The binder covers one face of a β-sheet, together with neighbouring loops, on the phenylacetic acid degradation protein PaaD from Agromyces. This surface mixes valines and threonines with charged side chains and exposed backbone.

Target sequence: MTDAATEPAINREMMQRDRAAAWLGLVVERDDPGHAVVSMVVREEMTNGFGITHGGIVFALADTAFAISCNEDERVTVAAGADIAFLKSTVPGQTLTATAVRRTRSGRTGLYDVSVVDEHGEAVAEFRGRSISTNRTF

Starting nanobody (VHH): QVQLQESGGGLVQAGGSLRLSCAASGSTLSDSENGWYRQAPGKEREFVAAIMIRGTPRYADSVKGRFTISRDNAKNTVYLQMNSLKPEDTAVYYCAVTEFTPPVRKYWGQGTQVTVSS

In silico complex, binder last:
Amino acid sequence: MTDAATEPAINREMMQRDRAAAWLGLVVERDDPGHAVVSMVVREEMTNGFGITHGGIVFALADTAFAISCNEDERVTVAAGADIAFLKSTVPGQTLTATAVRRTRSGRTGLYDVSVVDEHGEAVAEFRGRSISTNRTF
Amino acid sequence: QVQLQESGGGLVQAGGSLRLSCAASGSTLSDSENGWYRQAPGKEREFVAAIMIRGTPRYADSVKGRFTISRDNAKNTVYLQMNSLKPEDTAVYYCAVTEFTPPVRKYWGQGTQVTVSS
């Protein structure tokens, strides 16, 4: 059993105010500098006209994991660009998990990769985000 | 190497209980997703239950209320308590661990047979 001392609540100000993440039902499973894990259960209202998870929803999951991972310090860091490759369709009831990791940081810019897998560990999407740190702090 | 050893399977009468165990080595279960899956003859492997990094459990609808997943971090072991067993629960049960340190990998045990007689 997990106890309170070994399961810190992920309680970042940026996530407390993220209405999109709340609507998606995202759960932040890990929030370490340059390494975030975020999970989501696909709901019926997340589907496109073919009955599979809307690509924009998969992107939002990956983008959230990216956002958490790239906000590694006190500087507000935002997306400067991203791309995604969709590898496998998913359906309501499936659990998707996004894993974001830092590839590199240089000055105010960073590069992060996000892998999205389903509950069987099969690749759903690959995402790469470019970040830029602003002069604002939290 | 990640190694997963399931135990606790067997033959049980309908309405009975079994507790499955999965001992892990080469992976710290509290840093990963730990799950149980099952496969009946002629069917695809299906999700049964999982416990996430933060300890939140998830269950397939068909087992909710009857099965309970838990994790003992000190023993690096995940358990599946199966109560009110039915003949349709008959399957090989597999332990699985997903490590979320890239590359994301899912590791599987060898499986343990559960047979529920009427």
């Amino acid at each position: 059993m997990t106890d309170a001392a070994t399961e810190p609540a992920i309680n970042r100000e940026m996530m407390q105010r993220d209405r999109a993440a709340a609507w998606l039902g995202l759960v932040v499973e890990r929030d370490d500098p340059g390494h975030a894990v975020v999970s989501m259960v696909v709901r019926e209202e997340m589907t496109n006209g073919f009955g599979i998870t809307h690509g924009g929803i998969v992107f939002a999951l990956a983008d959230t994991a990216f956002a958490i991972s790239c906000n590694e310090d006190e500087r507000v860091t935002v997306a400067a660009g991203a791309d995604i490759a969709f590898l496998k369709s998913t359906v309501p009831g499936q659990t998707l998990t996004a894993t974001a990791v830092r590839r590199t940081r240089s000055g105010r810019t960073g590069l992060y990769d996000v892998s999205v897998v389903d509950e069987h560990g099969e690749a759903v999407a690959e995402f790469r985000g470019r970040s830029i740190s602003t002069n604002r702090t939290f | 190497q990640v190694q997963l050893q399931e135990s606790g399977g067997g033959l049980v009468q309908a309405g009975g209980s079994l507790r499955l165990s999965c001992a892990a080595s080469g992976s710290t279960l509290s840093d990963s997703e730990n799950g149980w899956y099952r496969q009946a003859p002629g069917k695809e492997r299906e999700f049964v239950a999982a416990i996430m990094i933060r300890g939140t459990p998830r269950y397939a609808d068909s087992v909710k209320g009857r099965f309970t997943i838990s994790r003992d971090n000190a023993k690096n072991t995940v358990y599946l308590q199966m109560n009110s067993l039915k003949p349709e629960d008959t399957a090989v049960y597999y332990c699985a661990v997903t490590e979320f340190t890239p590359p994301v990998r899912k590791y599987w045990g060898q499986g343990t047979q559960v047979t529920v007689s009427s």

No binding measurements enter this account: every structure and outcome is computed. Residues are numbered sequentially along each chain, without an antibody numbering scheme. All mutations are in the binder, and each trial is compared with the working design, the best so far.

## Trial 1: Phe100 to Thr

If Phe100 in CDR3 is changed to Thr, predicted binding goes down sharply. Phe100 rests against target Val37 and Thr97, and its backbone hydrogen-bonds to target His35. The variant has no reliable docked position, possibly because threonine cannot cover the same surface.

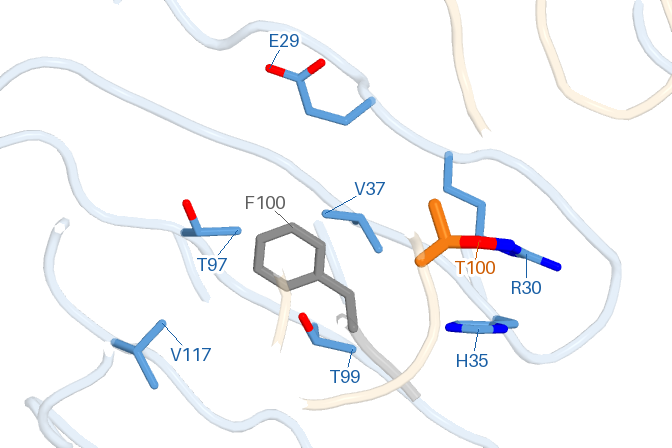
Phe100 to Thr near target His35, Val37 and Thr97, with the old side chain gray, the new one orange and target residues blue. The close-ups each come from a single predicted structure, whose polar contacts are dashed; the discussion ignores those that don't recur across predictions.

## Trial 2: Arg58 to Phe

With Arg58 to Phe introduced in CDR2, modelled affinity falls steeply. Arginine lies against target Thr95, and a rigid, uncharged ring may suit that polar neighbour poorly. The variant's placement is too uncertain to assign contacts.

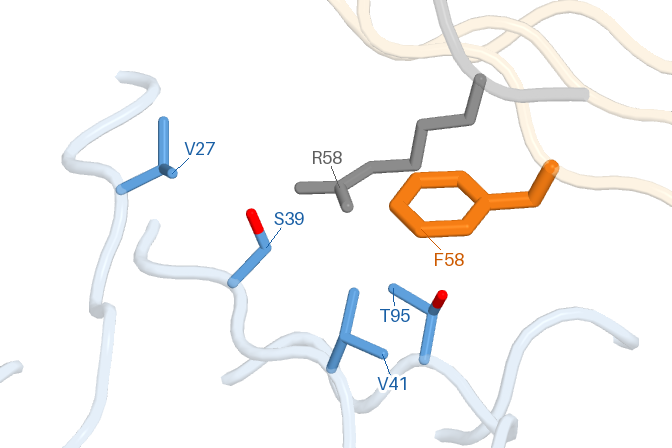
Arg58 to Phe near target Ser39, Val41 and Thr95.

## Trial 3: Phe100 to Gln

In this binder, Phe100 to Gln is predicted to reduce binding greatly. No dependable complex emerges. Glutamine has reach, but its polar amide is probably a poor substitute for a ring against target Val37.

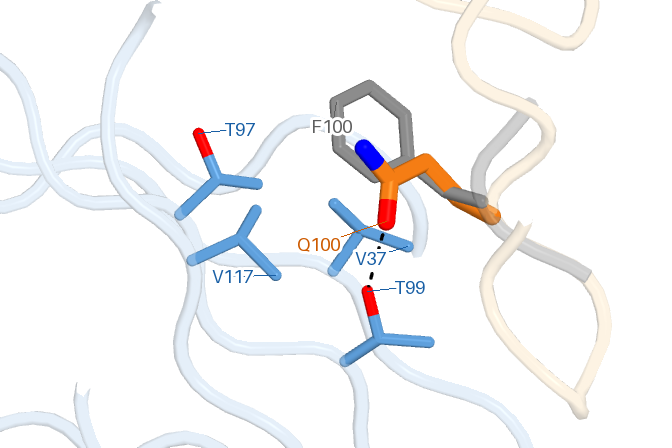
Phe100 to Gln near target Val37, Thr97 and Thr99.

## Trial 4: Lys106 to Leu

The effect of Lys106 to Leu on computed target engagement is a large loss. This CDR3 lysine hydrogen-bonds to the backbone of target Glu119 and touches target His120 and Gly121. Leucine cannot donate that bond, which may matter in this design, although the variant docks too uncertainly to tell.

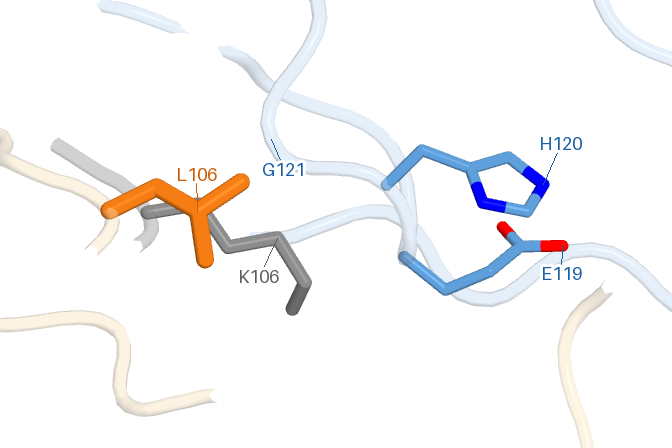
Lys106 to Leu beside target Glu119, His120 and Gly121.

## Trial 5: Ile53 to Tyr

If Ile53 in CDR2 becomes Tyr, expected binding drops far below that of the working design. Isoleucine sits against target Glu29. The variant finds no convincing orientation, perhaps because the larger ring does not fit there.

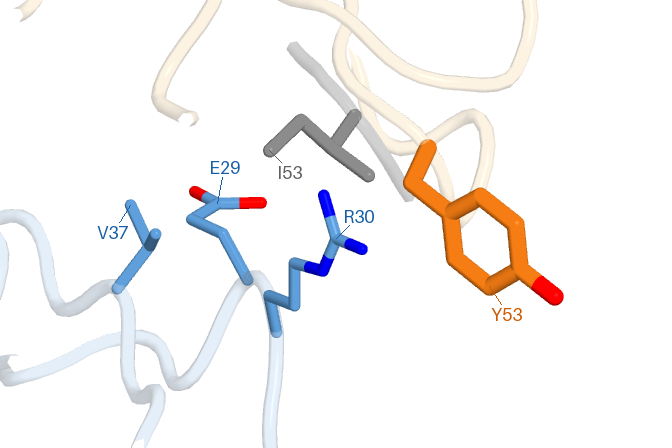
Ile53 to Tyr near target Glu29, Arg30 and Val37.

## Trial 6: Phe100 to Lys

With Phe100 to Lys introduced, predicted affinity falls heavily. The binding geometry becomes uncertain. Lysine replaces a flat ring with a flexible, charged chain, and target Val37 and Thr97 offer no counter-charge.

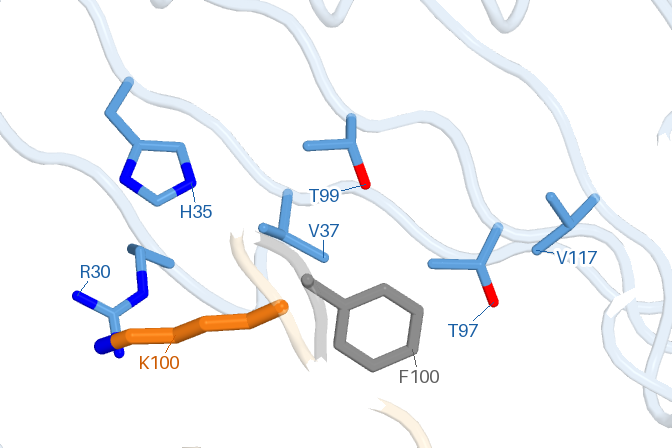
Phe100 to Lys, laid onto the earlier design's pose, near target His35, Val37 and Thr97.

## Trial 7: Phe100 to Ser

Phe100 to Ser greatly weakens modelled binding. The binder has no well-defined placement, and serine is presumably too small to replace the ring's packing against target Val37 and Thr97.

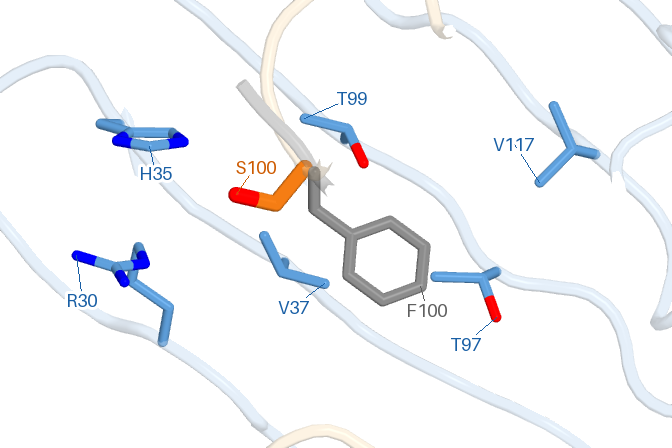
Phe100 to Ser near target Val37, Thr97 and Val117.

## Trial 8: Arg58 to Ser

For Arg58 to Ser, computed engagement is reduced. The complex still forms in the model, but serine loses the contact with target Thr95 and makes no lasting replacement. Since Phe also fares poorly, this position seems to favor a long, flexible, polar side chain.

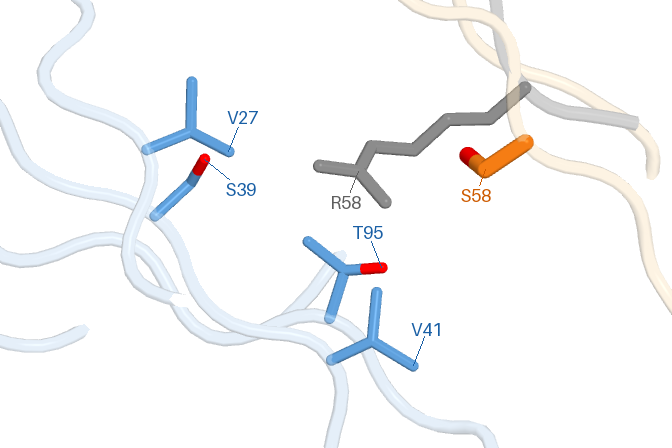
Arg58 to Ser near target Val27, Ser39 and Thr95.

## Trial 9: Phe100 to Val

If Phe100 is replaced by Val, predicted binding goes down markedly. No trustworthy arrangement is found. Valine is nonpolar but short, which suggests that hydrophobicity alone cannot sustain the contact with target Val37 and Thr97.

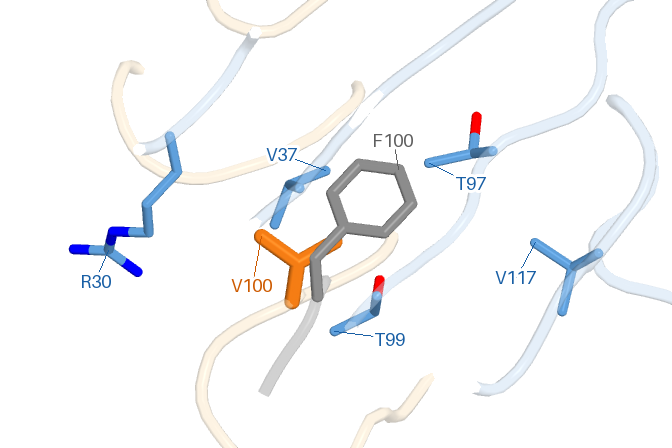
Phe100 to Val near target Val37, Thr97 and Thr99.

## Trial 10: Arg54 to Tyr

With Arg54 to Tyr introduced in CDR2, expected affinity falls sharply. Arg54 hydrogen-bonds to the backbone of target Val28, lies against target Glu29 and bonds to it through its own backbone. The variant lacks a credible docking, plausibly because it loses a positive charge and several hydrogen-bond donors beside an acidic residue.

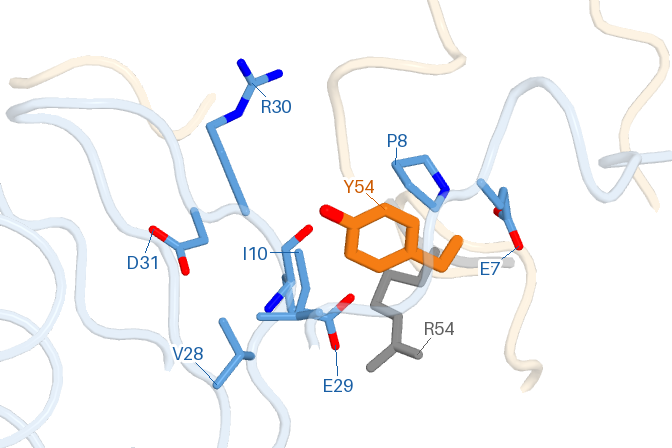
Arg54 to Tyr, laid onto the earlier design's pose, near target Glu7, Val28 and Glu29.

## Trial 11: Phe100 to Tyr

In this binder, Phe100 to Tyr boosts predicted binding. Tyrosine keeps the backbone hydrogen bond to target His35 and the packing on target Val37 and Thr97. Elsewhere, binder Asp31 gains a backbone hydrogen bond to target Arg30, while binder Pro102 loses touch with target Thr99. The added hydroxyl has no identified partner, so the local contacts do not explain the gain. Tyr100 joins the working design.

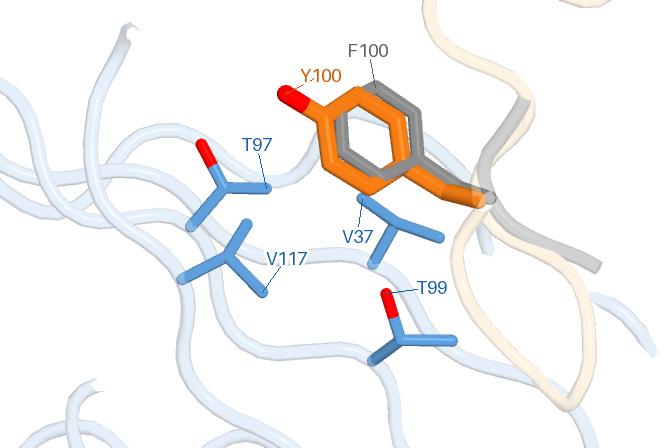
Phe100 to Tyr near target Val37, Thr97, Thr99 and Val117.

## Trial 12: Tyr100 to Leu

Tyr100 to Leu leaves modelled engagement much reduced. Even this sizeable hydrophobic residue gives no reliable complex. Only Phe and Tyr have sustained the interface from this position, suggesting that target Val37 and Thr97 call for a broad aromatic face.

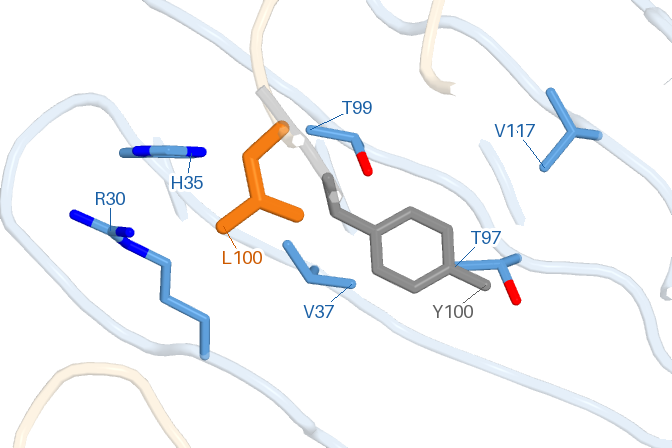
Tyr100 to Leu near target His35, Val37 and Thr97.

## Trial 13: Thr56 to Arg

If Thr56 in CDR2 is changed to Arg, predicted binding goes up. Threonine makes no persistent contact, whereas arginine lies on target Val27, forms a salt bridge with target Glu29 and hydrogen-bonds to target Ser39. Its length and charge probably account for the gain.

Nearby, binder Ile53 shifts from target Glu29 to Arg30, and the backbone bonds from binder residues 53 and 54 to Glu29 are lost. Binder Pro102 regains target Thr99. Arg56 is carried forward.

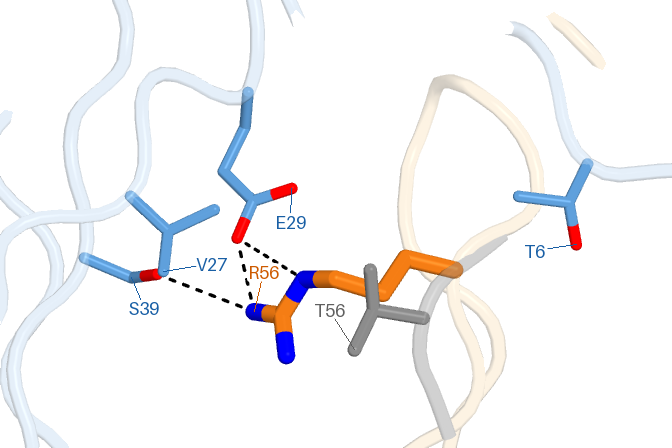
Thr56 to Arg near target Val27, Glu29 and Ser39.

## Trial 14: Arg54 to Thr

With Arg54 to Thr introduced, computed affinity falls. In the working design, Arg54 now forms a salt bridge and a backbone-to-backbone hydrogen bond with target Glu7, bonds to the backbone of target Pro8, and touches target Ile10 and Glu29. Threonine contacts only Glu29, to which it hydrogen-bonds.

Binder Gly55 also loses its backbone bond to target Thr6, and binder Ile53 loses its packing, though binder Tyr37 gains contact with target Glu119. Arginine appears to hold the target's N-terminal loop against CDR2, and it is retained.

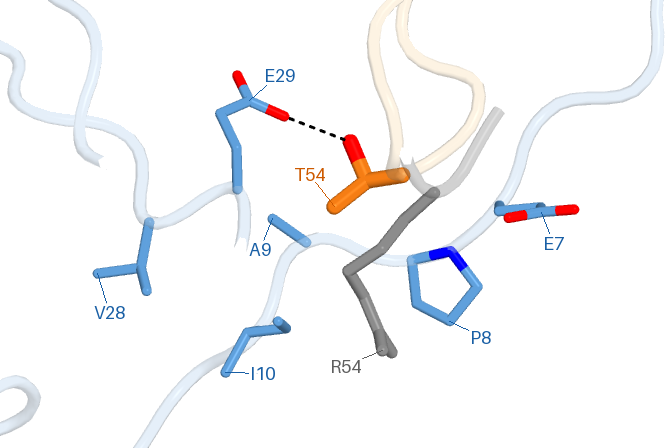
Arg54 to Thr near target Glu7, Pro8, Ile10 and Glu29.

## Trial 15: Thr98 to Ile

Thr98 to Ile in CDR3 does not appreciably alter predicted binding. Threonine has no stable contact, and isoleucine only grazes target Glu119, His120 and Gly121. Binder Phe47 gains contact with Glu119. Binder Lys106 trades its Glu119 bond and His120 contact for packing on Gly121 and a salt bridge with target Glu122. These changes may cancel, and the mutation is not adopted here.

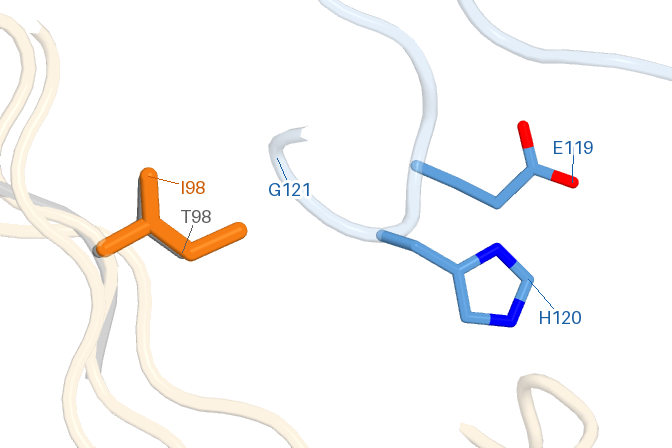
Thr98 to Ile beside target Glu119, His120 and Gly121.

## Trial 16: Pro102 to Tyr

For Pro102 to Tyr in CDR3, modelled engagement improves. Proline touches target Thr99 and Val101. Tyrosine keeps Val101, extends over target Asp113, Val114 and Ser115, and hydrogen-bonds to target Glu126. A ring with a polar tip seems well matched to this mixed patch, despite the loss of the bond from binder Lys106 to the target Glu119 backbone. Tyr102 enters the working design.

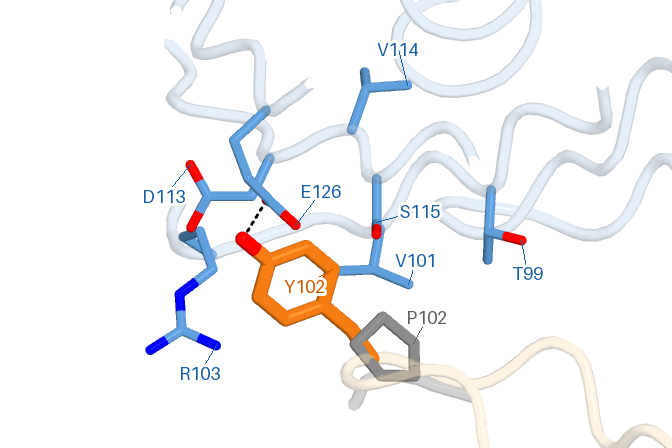
Pro102 to Tyr near target Val101, Asp113, Ser115 and Glu126.

## Trial 17: Thr98 to Ile and Lys106 to Val

If Thr98 to Ile and Lys106 to Val are made together, predicted binding goes up. Ile98 again only brushes the target loop from Glu119 to Gly121. Val106 rests on target Gly121, whereas lysine touched His120. In the binder framework, Arg45 gains a backbone hydrogen bond to target His120, and Phe47 meets target Glu119.

Lys106 had already lost the hydrogen bond it made in trial 4, so replacing it may now cost less. Val106 is never tested alone, and Ile98 alone was neutral in an earlier design, so the gain belongs to the pair. Both are kept.

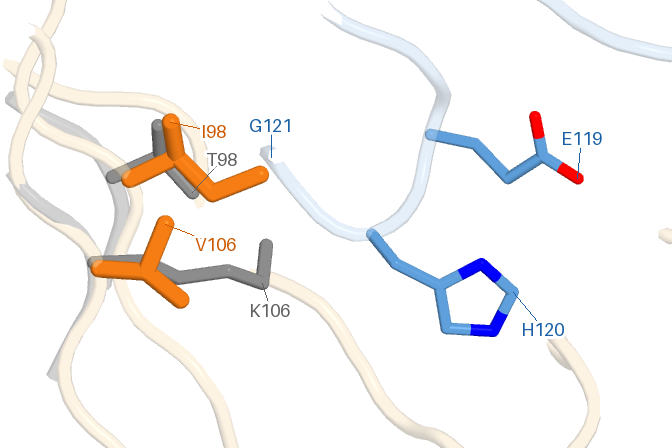
Thr98 to Ile and Lys106 to Val beside target Glu119, His120 and Gly121.

## Trial 18: Ile53 to Leu

With Ile53 to Leu introduced, expected affinity holds about steady. Packing moves from target Val37 to target Arg30, apparently an even exchange. The position seems to tolerate either aliphatic isomer, unlike the bulkier Tyr. Ile53 stays.

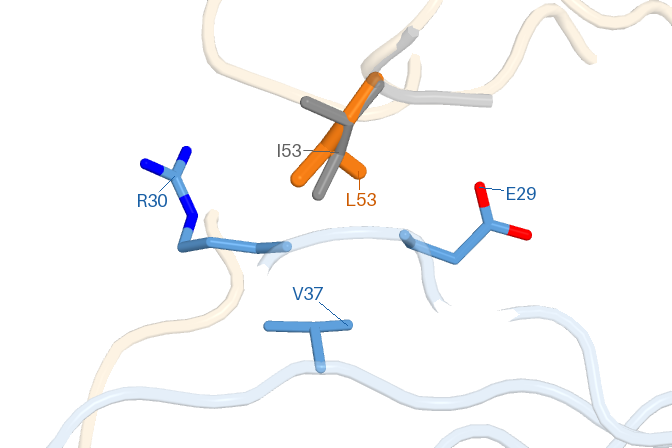
Ile53 to Leu near target Glu29, Arg30 and Val37.

## The final design

The best design is that of trial 17, carrying Thr56 to Arg, Thr98 to Ile, Phe100 to Tyr, Pro102 to Tyr and Lys106 to Val. It is predicted to bind far better than the starting nanobody, with a confidently modelled interface.

Final sequence: QVQLQESGGGLVQAGGSLRLSCAASGSTLSDSENGWYRQAPGKEREFVAAIMIRGRPRYADSVKGRFTISRDNAKNTVYLQMNSLKPEDTAVYYCAVIEYTYPVRVYWGQGTQVTVSS

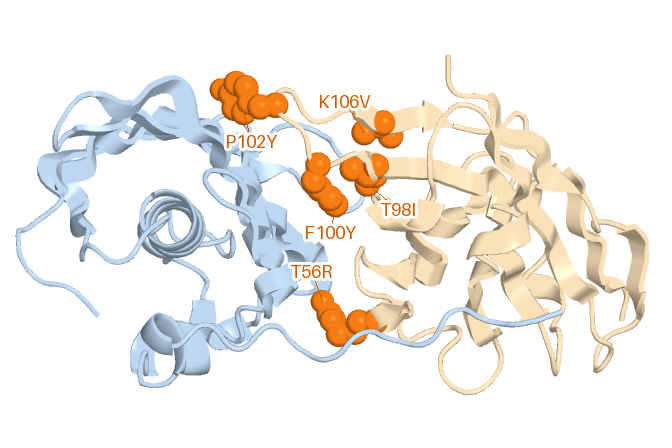
The whole final complex, with the target pale blue, the binder pale orange and the side chains that differ from the start as orange spheres.

## What the target wants from a binder

On the sheet, the predictions favor two aromatic residues from CDR3. Binder position 100 needs a ring over target Val37 and Thr97, preferably Tyr; the small, polar, charged and aliphatic substitutes tried all fare much worse. Tyr at binder position 102 covers target Val101 and reaches Glu126.

In CDR2, they favor arginine at position 54 for target Glu7, at 56 for Glu29 and Ser39, and at 58 for Thr95. Shortening the side chain at 54 or 58 is best avoided, as is an aromatic ring at 53, 54 or 58. Position 53 accepts Ile or Leu.

At the target loop from Glu119 to Gly121, the predictions favor binder Ile98 with Val106, alongside framework contacts from Tyr37, Arg45 and Phe47. That preference may depend on the rest of the design, since Leu106 alone is strongly disfavored in the starting nanobody.